# Mutating a nanobody against a WYL domain-containing protein

The target was a WYL domain-containing protein from Companilactobacillus.

Target sequence: MQKIQNDYEKNYHDIKFECTLTKLGVELFYKNNYPNMYLKKVNKVYYLYGGYNQEEFDYMVQYLITLGNNVKINYPQELKDAYLAELKRIIAQY

Starting nanobody, numbered sequentially along the chain: QVQLQESGGGLVQAGGSLRLSCAASGSTSSIYGSGWYRQAPGKEREFVAAIRWSGSTSYADSVKGRFTISRDNAKNTVYLQMNSLKPEDTAVYYCAVFAVPRGPKRYWGQGTQVTVSS

This is the structural model for those sequences.
Amino acid sequence: MQKIQNDYEKNYHDIKFECTLTKLGVELFYKNNYPNMYLKKVNKVYYLYGGYNQEEFDYMVQYLITLGNNVKINYPQELKDAYLAELKRIIAQY
Amino acid sequence: QVQLQESGGGLVQAGGSLRLSCAASGSTSSIYGSGWYRQAPGKEREFVAAIRWSGSTSYADSVKGRFTISRDNAKNTVYLQMNSLKPEDTAVYYCAVFAVPRGPKRYWGQGTQVTVSS
Repeated sequence: MQKIQNDYEKNYHDIKFECTLTKLGVELFYKNNYPNMYLKKVNKVYYLYGGYNQEEFDYMVQYLITLGNNVKINYPQELKDAYLAELKRIIAQY
Repeated sequence: QVQLQESGGGLVQAGGSLRLSCAASGSTSSIYGSGWYRQAPGKEREFVAAIRWSGSTSYADSVKGRFTISRDNAKNTVYLQMNSLKPEDTAVYYCAVFAVPRGPKRYWGQGTQVTVSS
């Protein structure tokens, strides 16, 4: 059961994403990571990348908000737009 | 944990309709989104539709305009209304939820067979 469930998550993360992280962003990810997300460093720049499924979209946006100013979403545009919209809603509370 | 029970599958003529249900039990307050997937014999499981905690929805191109996902939060149940069914819609349909009772995880139902005859 658990093995089959894990296999499906690997095979059905159908939306690819990438973010740039600060070094602190990398440390925050290590303290509270998220399934099917991975780190790489290319030419002194840290990247968080992987895949997500449609039903987890809202939760994923909230997770990225927890990284604060330590994350920049490179793609997909839908994820970036939702992240920015959530920031605008947060600002509007003040 | 979260347990899922699909129902509503069956045999239907092309052009017909079915409504699938997915009832969730257990740690249902930890669900942040629900979706439907399907798998035909010899093919990979594919995305059909999703509804997120915000209420926003997404559909595979092959079902847009024919299928509608909805939910009843009081019953912890997600529905897939399937109209204008085609033989190529024949598959086992699986409910999935994204939930965080002890960390983020996807949970799957056992599947329900939908067969569309010409």

All structures and binding effects described here were computed, and none was measured.

## Trial 1: G33T

G33T, in CDR1, made the modelled interface deteriorate sharply. The binder's Gly33 had only grazed target Glu55, yet with threonine no reliable binding pose emerged. A branched side chain may have been too bulky there, or the loop may have needed glycine's backbone freedom. The starting design remained the template.

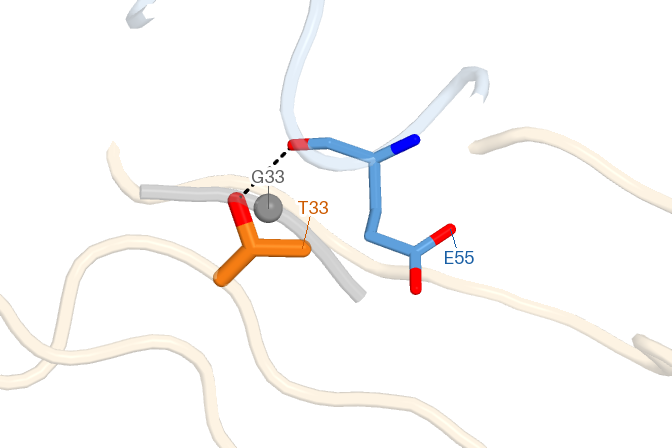
G33T near target Glu55, with the old side chain in gray, the new one in orange and target residues in blue. In every panel, a dashed line is a polar contact in that particular model; the discussion ignores those that don't recur across predictions.

## Trial 2: W53G

Predicted affinity was essentially unchanged by W53G in CDR2. The binder's Trp53 had packed against target Asp58 and hydrogen-bonded to it. Glycine made a backbone hydrogen bond to the same residue, while binder Ala50 lost contact with target Glu55. The large ring therefore seemed dispensable, but the mutation was not kept.

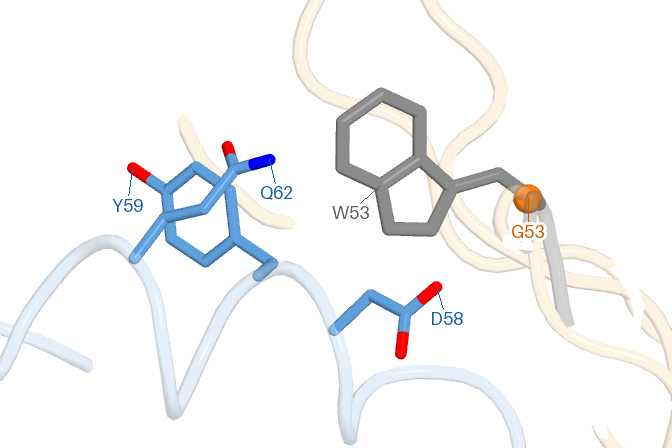
W53G with target Asp58, Tyr59 and Gln62.

## Trial 3: P104M

With P104M in CDR3, the modelled interface held steady. Methionine preserved proline's packing on target Pro35 and Tyr59 and also reached Tyr34. Elsewhere, binder Tyr37 gained contact with target Tyr12, but binder Arg52 lost its salt bridge to target Glu78. These changes may have offset each other, and the template kept proline.

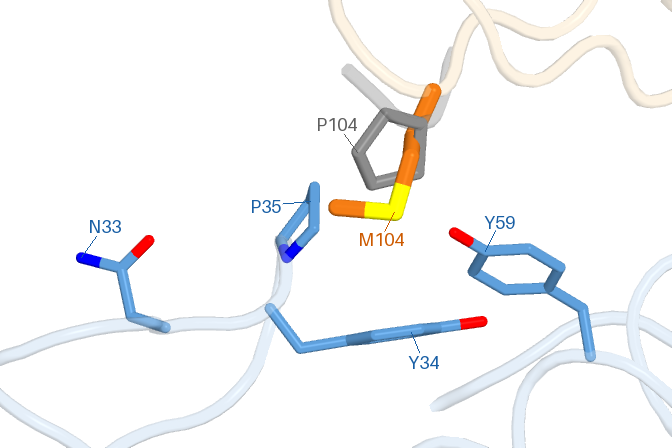
P104M among target Asn33, Tyr34, Pro35 and Tyr59.

## Trial 4: S54L and R106L

S54L in CDR2 and R106L in CDR3 together caused a large fall in predicted affinity, leaving no credible pose. The binder's Ser54 had hydrogen-bonded to target Asp58. Its Arg106 had hydrogen-bonded to target Glu9 and Asn53 and formed a salt bridge with Glu55. Leucine's greasy side chain probably suited these polar surroundings poorly, though neither mutation could be blamed individually. Both were discarded.

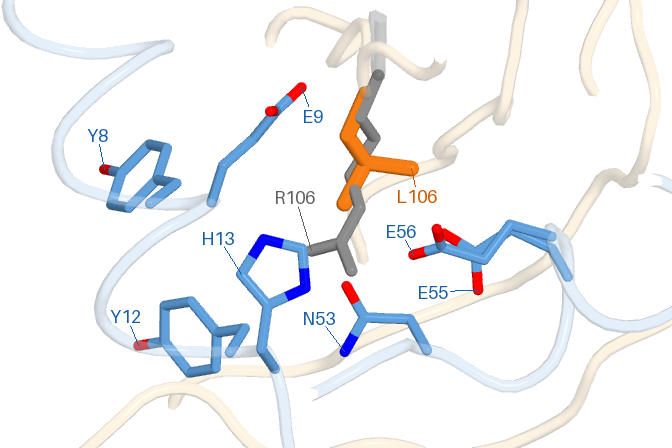
R106L laid onto the template's pose, near target Glu9, Asn53, Glu55 and Glu56.

## Trial 5: S56G

S56G in CDR2 made no real difference to predicted affinity. The binder's Ser56 had only brushed target Asp58, and glycine made no lasting contact. Binder Gly33 gained a backbone hydrogen bond to target Glu55, while Ala50 lost its packing on that glutamate and Arg52 its bond to the target's Gln54 backbone. Serine stayed in the template.

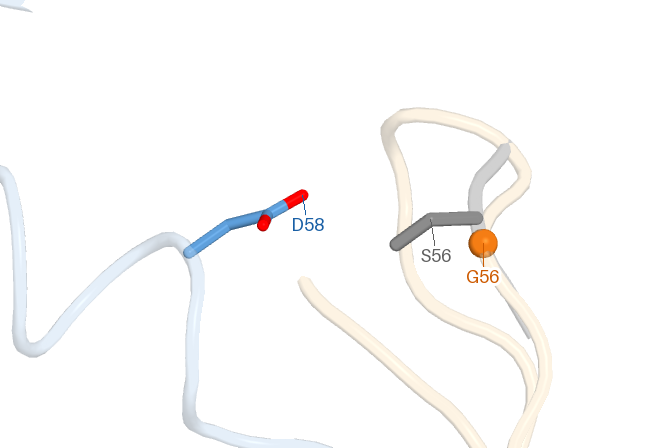
S56G beside target Asp58.

## Trial 6: S58P

The modelled interface improved with S58P in CDR2. Serine had scarcely reached target Gln54, whereas proline packed against it, and binder Trp53 gained a backbone hydrogen bond to target Asp58. Proline's ring offers a compact nonpolar surface and restricts the backbone, either of which might have helped seat CDR2 against this helix. The variant became the template.

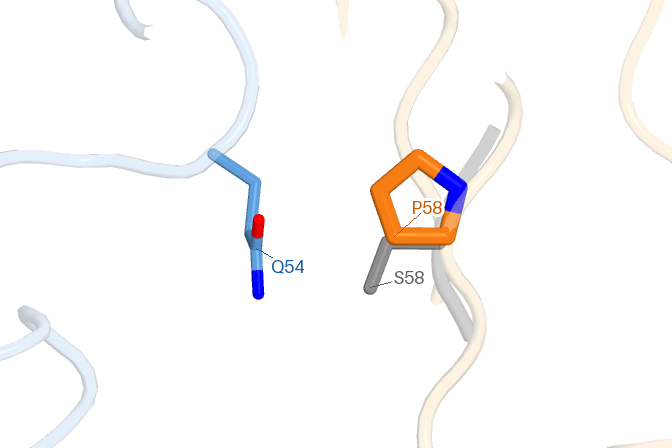
S58P beside target Gln54.

## Trial 7: A96K and P104Y

Predicted affinity fell when A96K and P104Y were combined in CDR3. Lys96 formed a salt bridge with target Glu55, which alanine had hardly touched. Tyr104 extended proline's packing to target Asn33 and Tyr34 and hydrogen-bonded to Tyr59. Among other shifts, however, binder Phe98 lost its packing on target Glu55, and binder Arg106 its packing on target Asn53. The larger side chains may have crowded their neighbours, but their effects were not separated. Neither was kept.

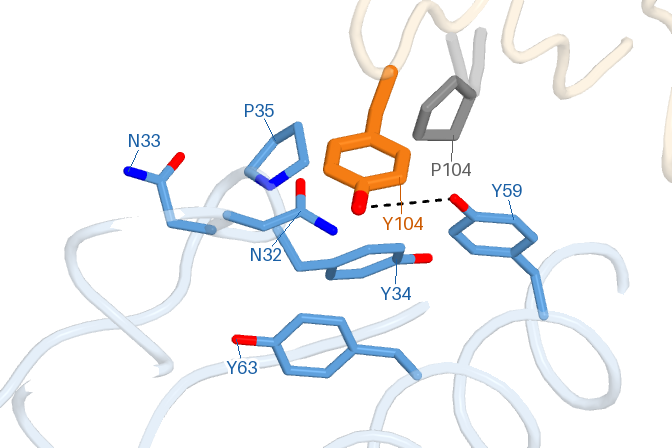
P104Y with target Asn33, Tyr34, Pro35 and Tyr59.

## Trial 8: S54G and G103T

Pairing S54G in CDR2 with G103T in CDR3 raised predicted affinity. Gly54 retained the backbone hydrogen bond to target Asp58 but gave up the one from serine's hydroxyl, and binder Trp53 lost its backbone bond to that aspartate. Position 103 made no consistent target contact before or after. The contacts did not explain the gain, and neither mutation could be credited alone. Both entered the template.

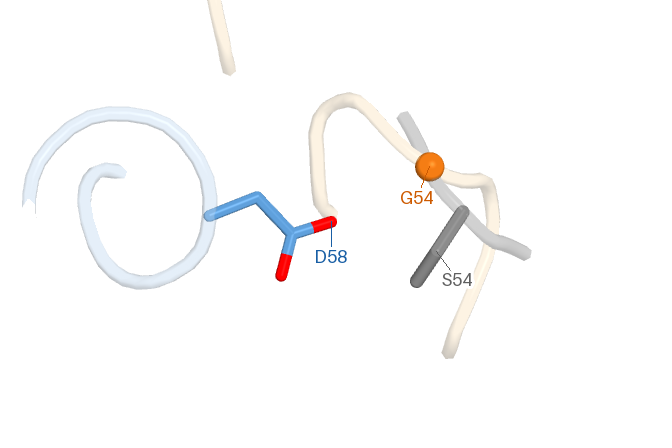
S54G next to target Asp58.

## Trial 9: S34R and R52V

S34R in CDR1 with R52V in CDR2 lowered predicted affinity steeply, and no dependable pose was found. The binder's Arg52 had hydrogen-bonded to target Gln54, packed on Phe57 and Asp58, and formed a salt bridge with Glu78. Valine lacked the reach and charge to replace it. Arginine might also have been too large at position 34, where serine had just skimmed target Glu55. Either could have been responsible, and both were dropped.

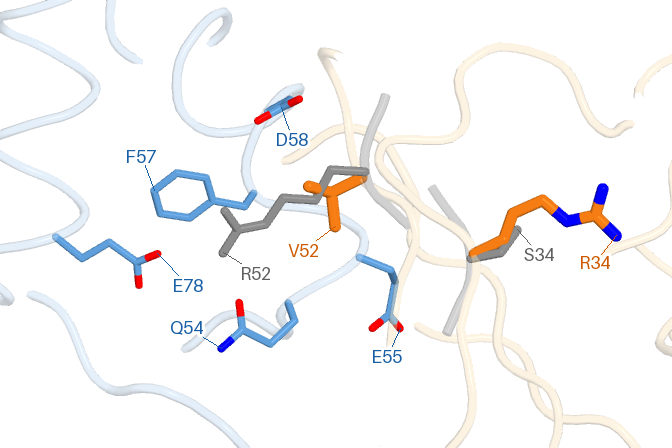
R52V and S34R laid onto the template's pose, with target Gln54, Glu55, Phe57, Asp58 and Glu78.

## Trial 10: F98K

The modelled interface deteriorated with F98K in CDR3. Phenylalanine had packed on target Tyr34, Glu55, Glu56 and Tyr59. Lysine contacted only Glu56, forming a salt bridge, and the pose shifted. Even beside acidic residues, a complementary charge apparently could not replace the broad surface of an aromatic ring. The template kept Phe98.

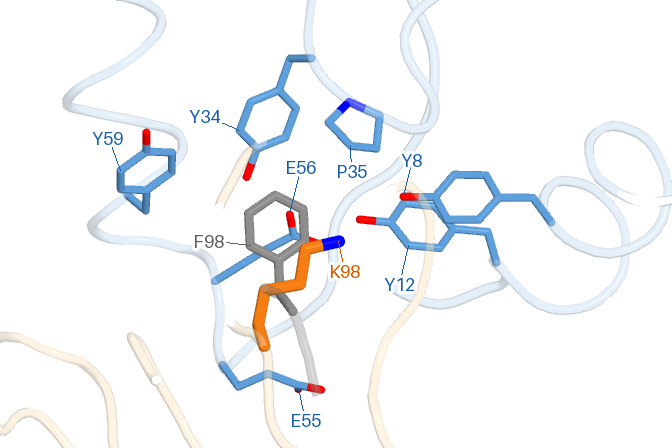
F98K among target Tyr34, Glu55, Glu56 and Tyr59.

## Trial 11: R106K

Predicted affinity rose with R106K in CDR3. In the template's model, Arg106 had packed on target Tyr8 and formed a salt bridge with Glu9. Lysine instead packed on target Asn53 and hydrogen-bonded to it. Meanwhile, the binder's framework Trp108 gained packing on target Glu9 and a hydrogen bond to its backbone. The slimmer side chain may have let the tryptophan settle there. Lys106 was carried forward.

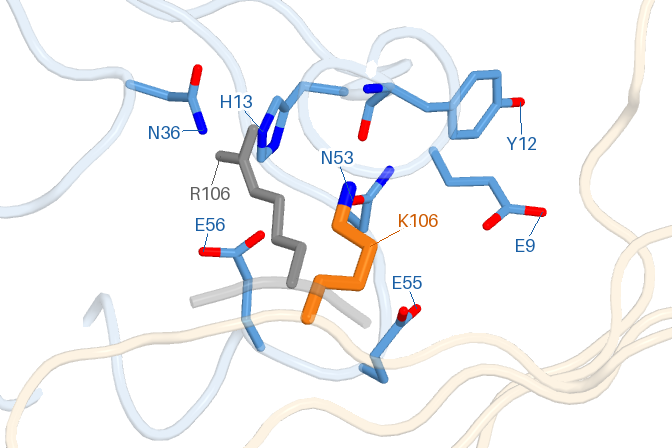
R106K with target Glu9, Tyr12, Asn53 and Glu55.

## Trial 12: P104K and K106R

P104K together with the reversion K106R made the modelled interface deteriorate markedly. Lys104 kept proline's packing on target Tyr34 and Pro35, reached Tyr59, and hydrogen-bonded to Asn32 and the Asn33 backbone. Arg106 still engaged target Asn53 and added a salt bridge to Glu55. Binder Trp108, however, lost its hydrogen bond to target Glu9, consistent with the idea that arginine hindered its placement. The pair was not adopted.

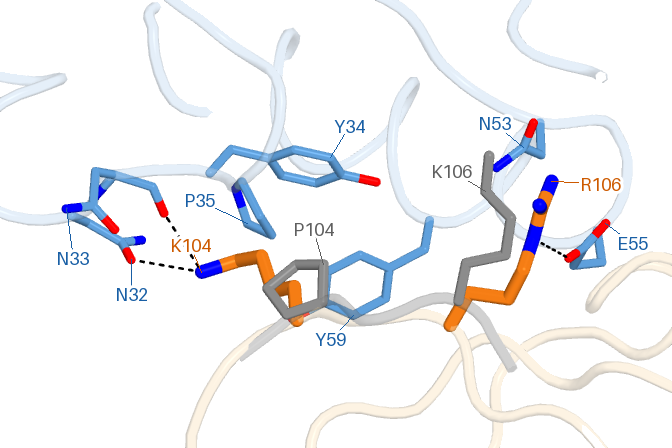
K106R and P104K with target Asn32, Asn33, Tyr34, Pro35, Asn53, Glu55 and Tyr59.

## Trial 13: Y32K and P104K

Combining Y32K in CDR1 with P104K lowered predicted affinity. The binder's Tyr32 had packed on target Tyr59, whereas lysine made only glancing contact with Tyr59 and Glu55. Lys104 again added packing on target Tyr59 and a bond to the Asn33 backbone. This trial could not apportion the loss, and the template was unchanged.

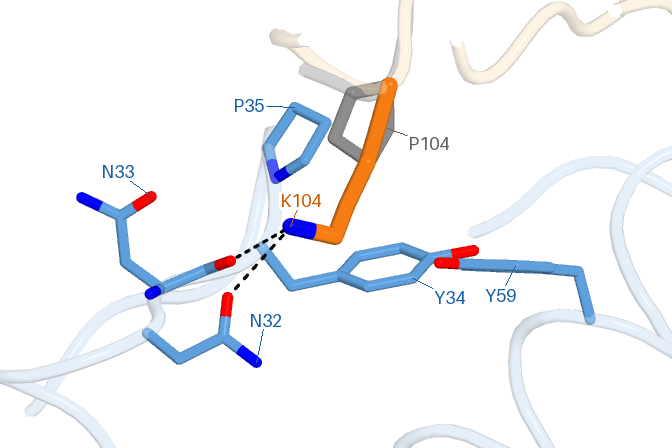
P104K, in the double mutant, near target Asn33, Tyr34, Pro35 and Tyr59.

## Trial 14: P104K

On its own, P104K made predicted affinity fall. Lysine reached beyond proline's contacts to hydrogen-bond with target Asn32 and Asn33 and pack on Tyr59, and binder Phe98 gained contact with target Tyr34. These additions did not account for the decline. Since methionine had been tolerated in an earlier template, the cost may have come from placing a charge against a largely nonpolar patch. Proline was retained.

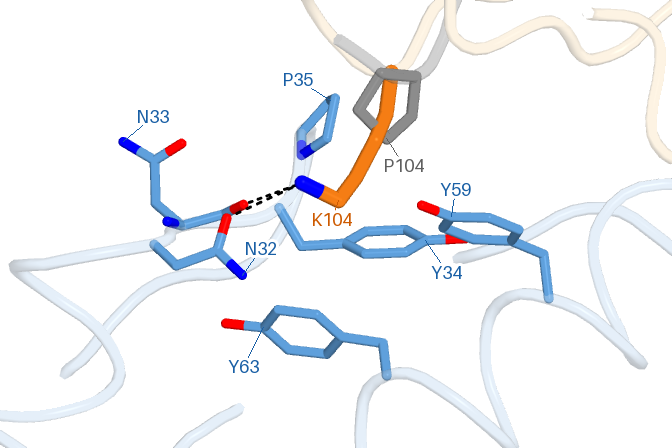
P104K alone, with target Asn32, Asn33, Tyr34, Pro35 and Tyr59.

## Trial 15: Y32K

The modelled interface deteriorated with Y32K alone. Tyrosine's packing on target Tyr59 gave way to faint contact, and lysine formed no salt bridge with nearby target Glu55. The mutation seemed to remove useful aromatic packing without supplying anything in return, so the template kept Tyr32.

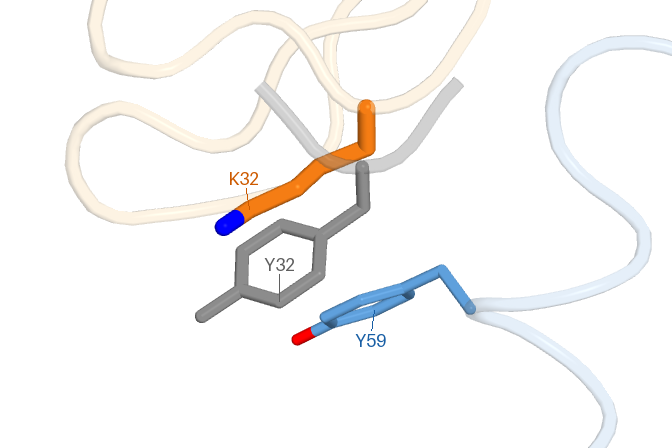
Y32K beside target Tyr59.

## Trial 16: F98I

F98I brought a large drop in predicted affinity. Isoleucine still packed on target Glu55 and Glu56 but lost Tyr59. Binder Pro104 picked up contact with that tyrosine, while binder Trp108 lost its packing on target Glu9. Both lysine and isoleucine had failed to reach Tyr59, suggesting that position 98 needed the ring's shape as well as its hydrophobicity. The mutation was discarded.

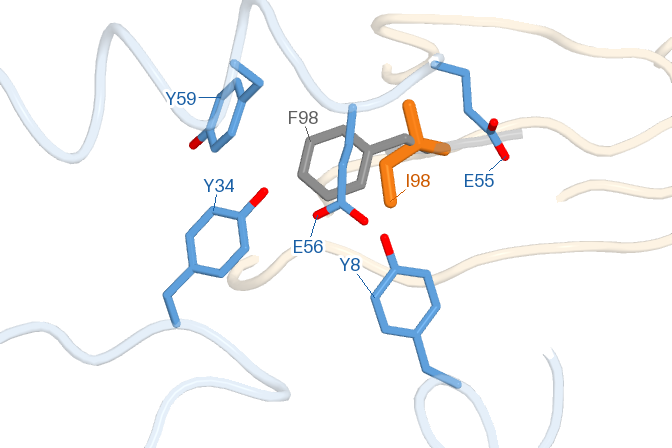
F98I with target Glu55, Glu56 and Tyr59.

## The resulting design

The best design overall came from trial 11 and carried S54G, S58P, G103T and R106K. Its predicted affinity was far above that of the starting nanobody, although the modelled interface carried only moderate confidence.

Final sequence: QVQLQESGGGLVQAGGSLRLSCAASGSTSSIYGSGWYRQAPGKEREFVAAIRWGGSTPYADSVKGRFTISRDNAKNTVYLQMNSLKPEDTAVYYCAVFAVPRTPKKYWGQGTQVTVSS

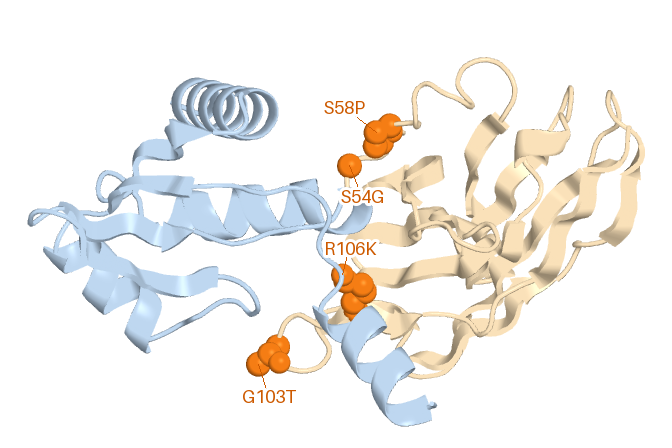
The whole final complex, with the target in pale blue, the binder in pale orange and side chains that differ from the start as orange spheres.

## What this target wants from a binder

The predictions favored aromatic side chains at binder positions 32 and 98, both packing on target Tyr59. Along the same helix, binder Tyr37 hydrogen-bonded to target Glu55, Pro58 packed on target Gln54, and Gly54 offered its backbone to target Asp58. The long, charged Arg52 of the binder linked this helix to target Glu78, though it was never mutated alone.

At the target's Tyr34–Pro35 loop, the models preferred an uncharged residue at binder position 104, either proline or methionine. At position 106 they favored lysine, which engaged target Asn53 while binder Trp108 and Arg45 met target Glu9 and Tyr12. The binder's Trp53 and Ser56 side chains appeared dispensable.

The predictions argued against threonine in place of binder Gly33, against removing the rings at 32 and 98, and against lysine at 104. Although the target surface was rich in acidic residues, no variant that added positive charge improved the modelled interface, even when it formed new salt bridges.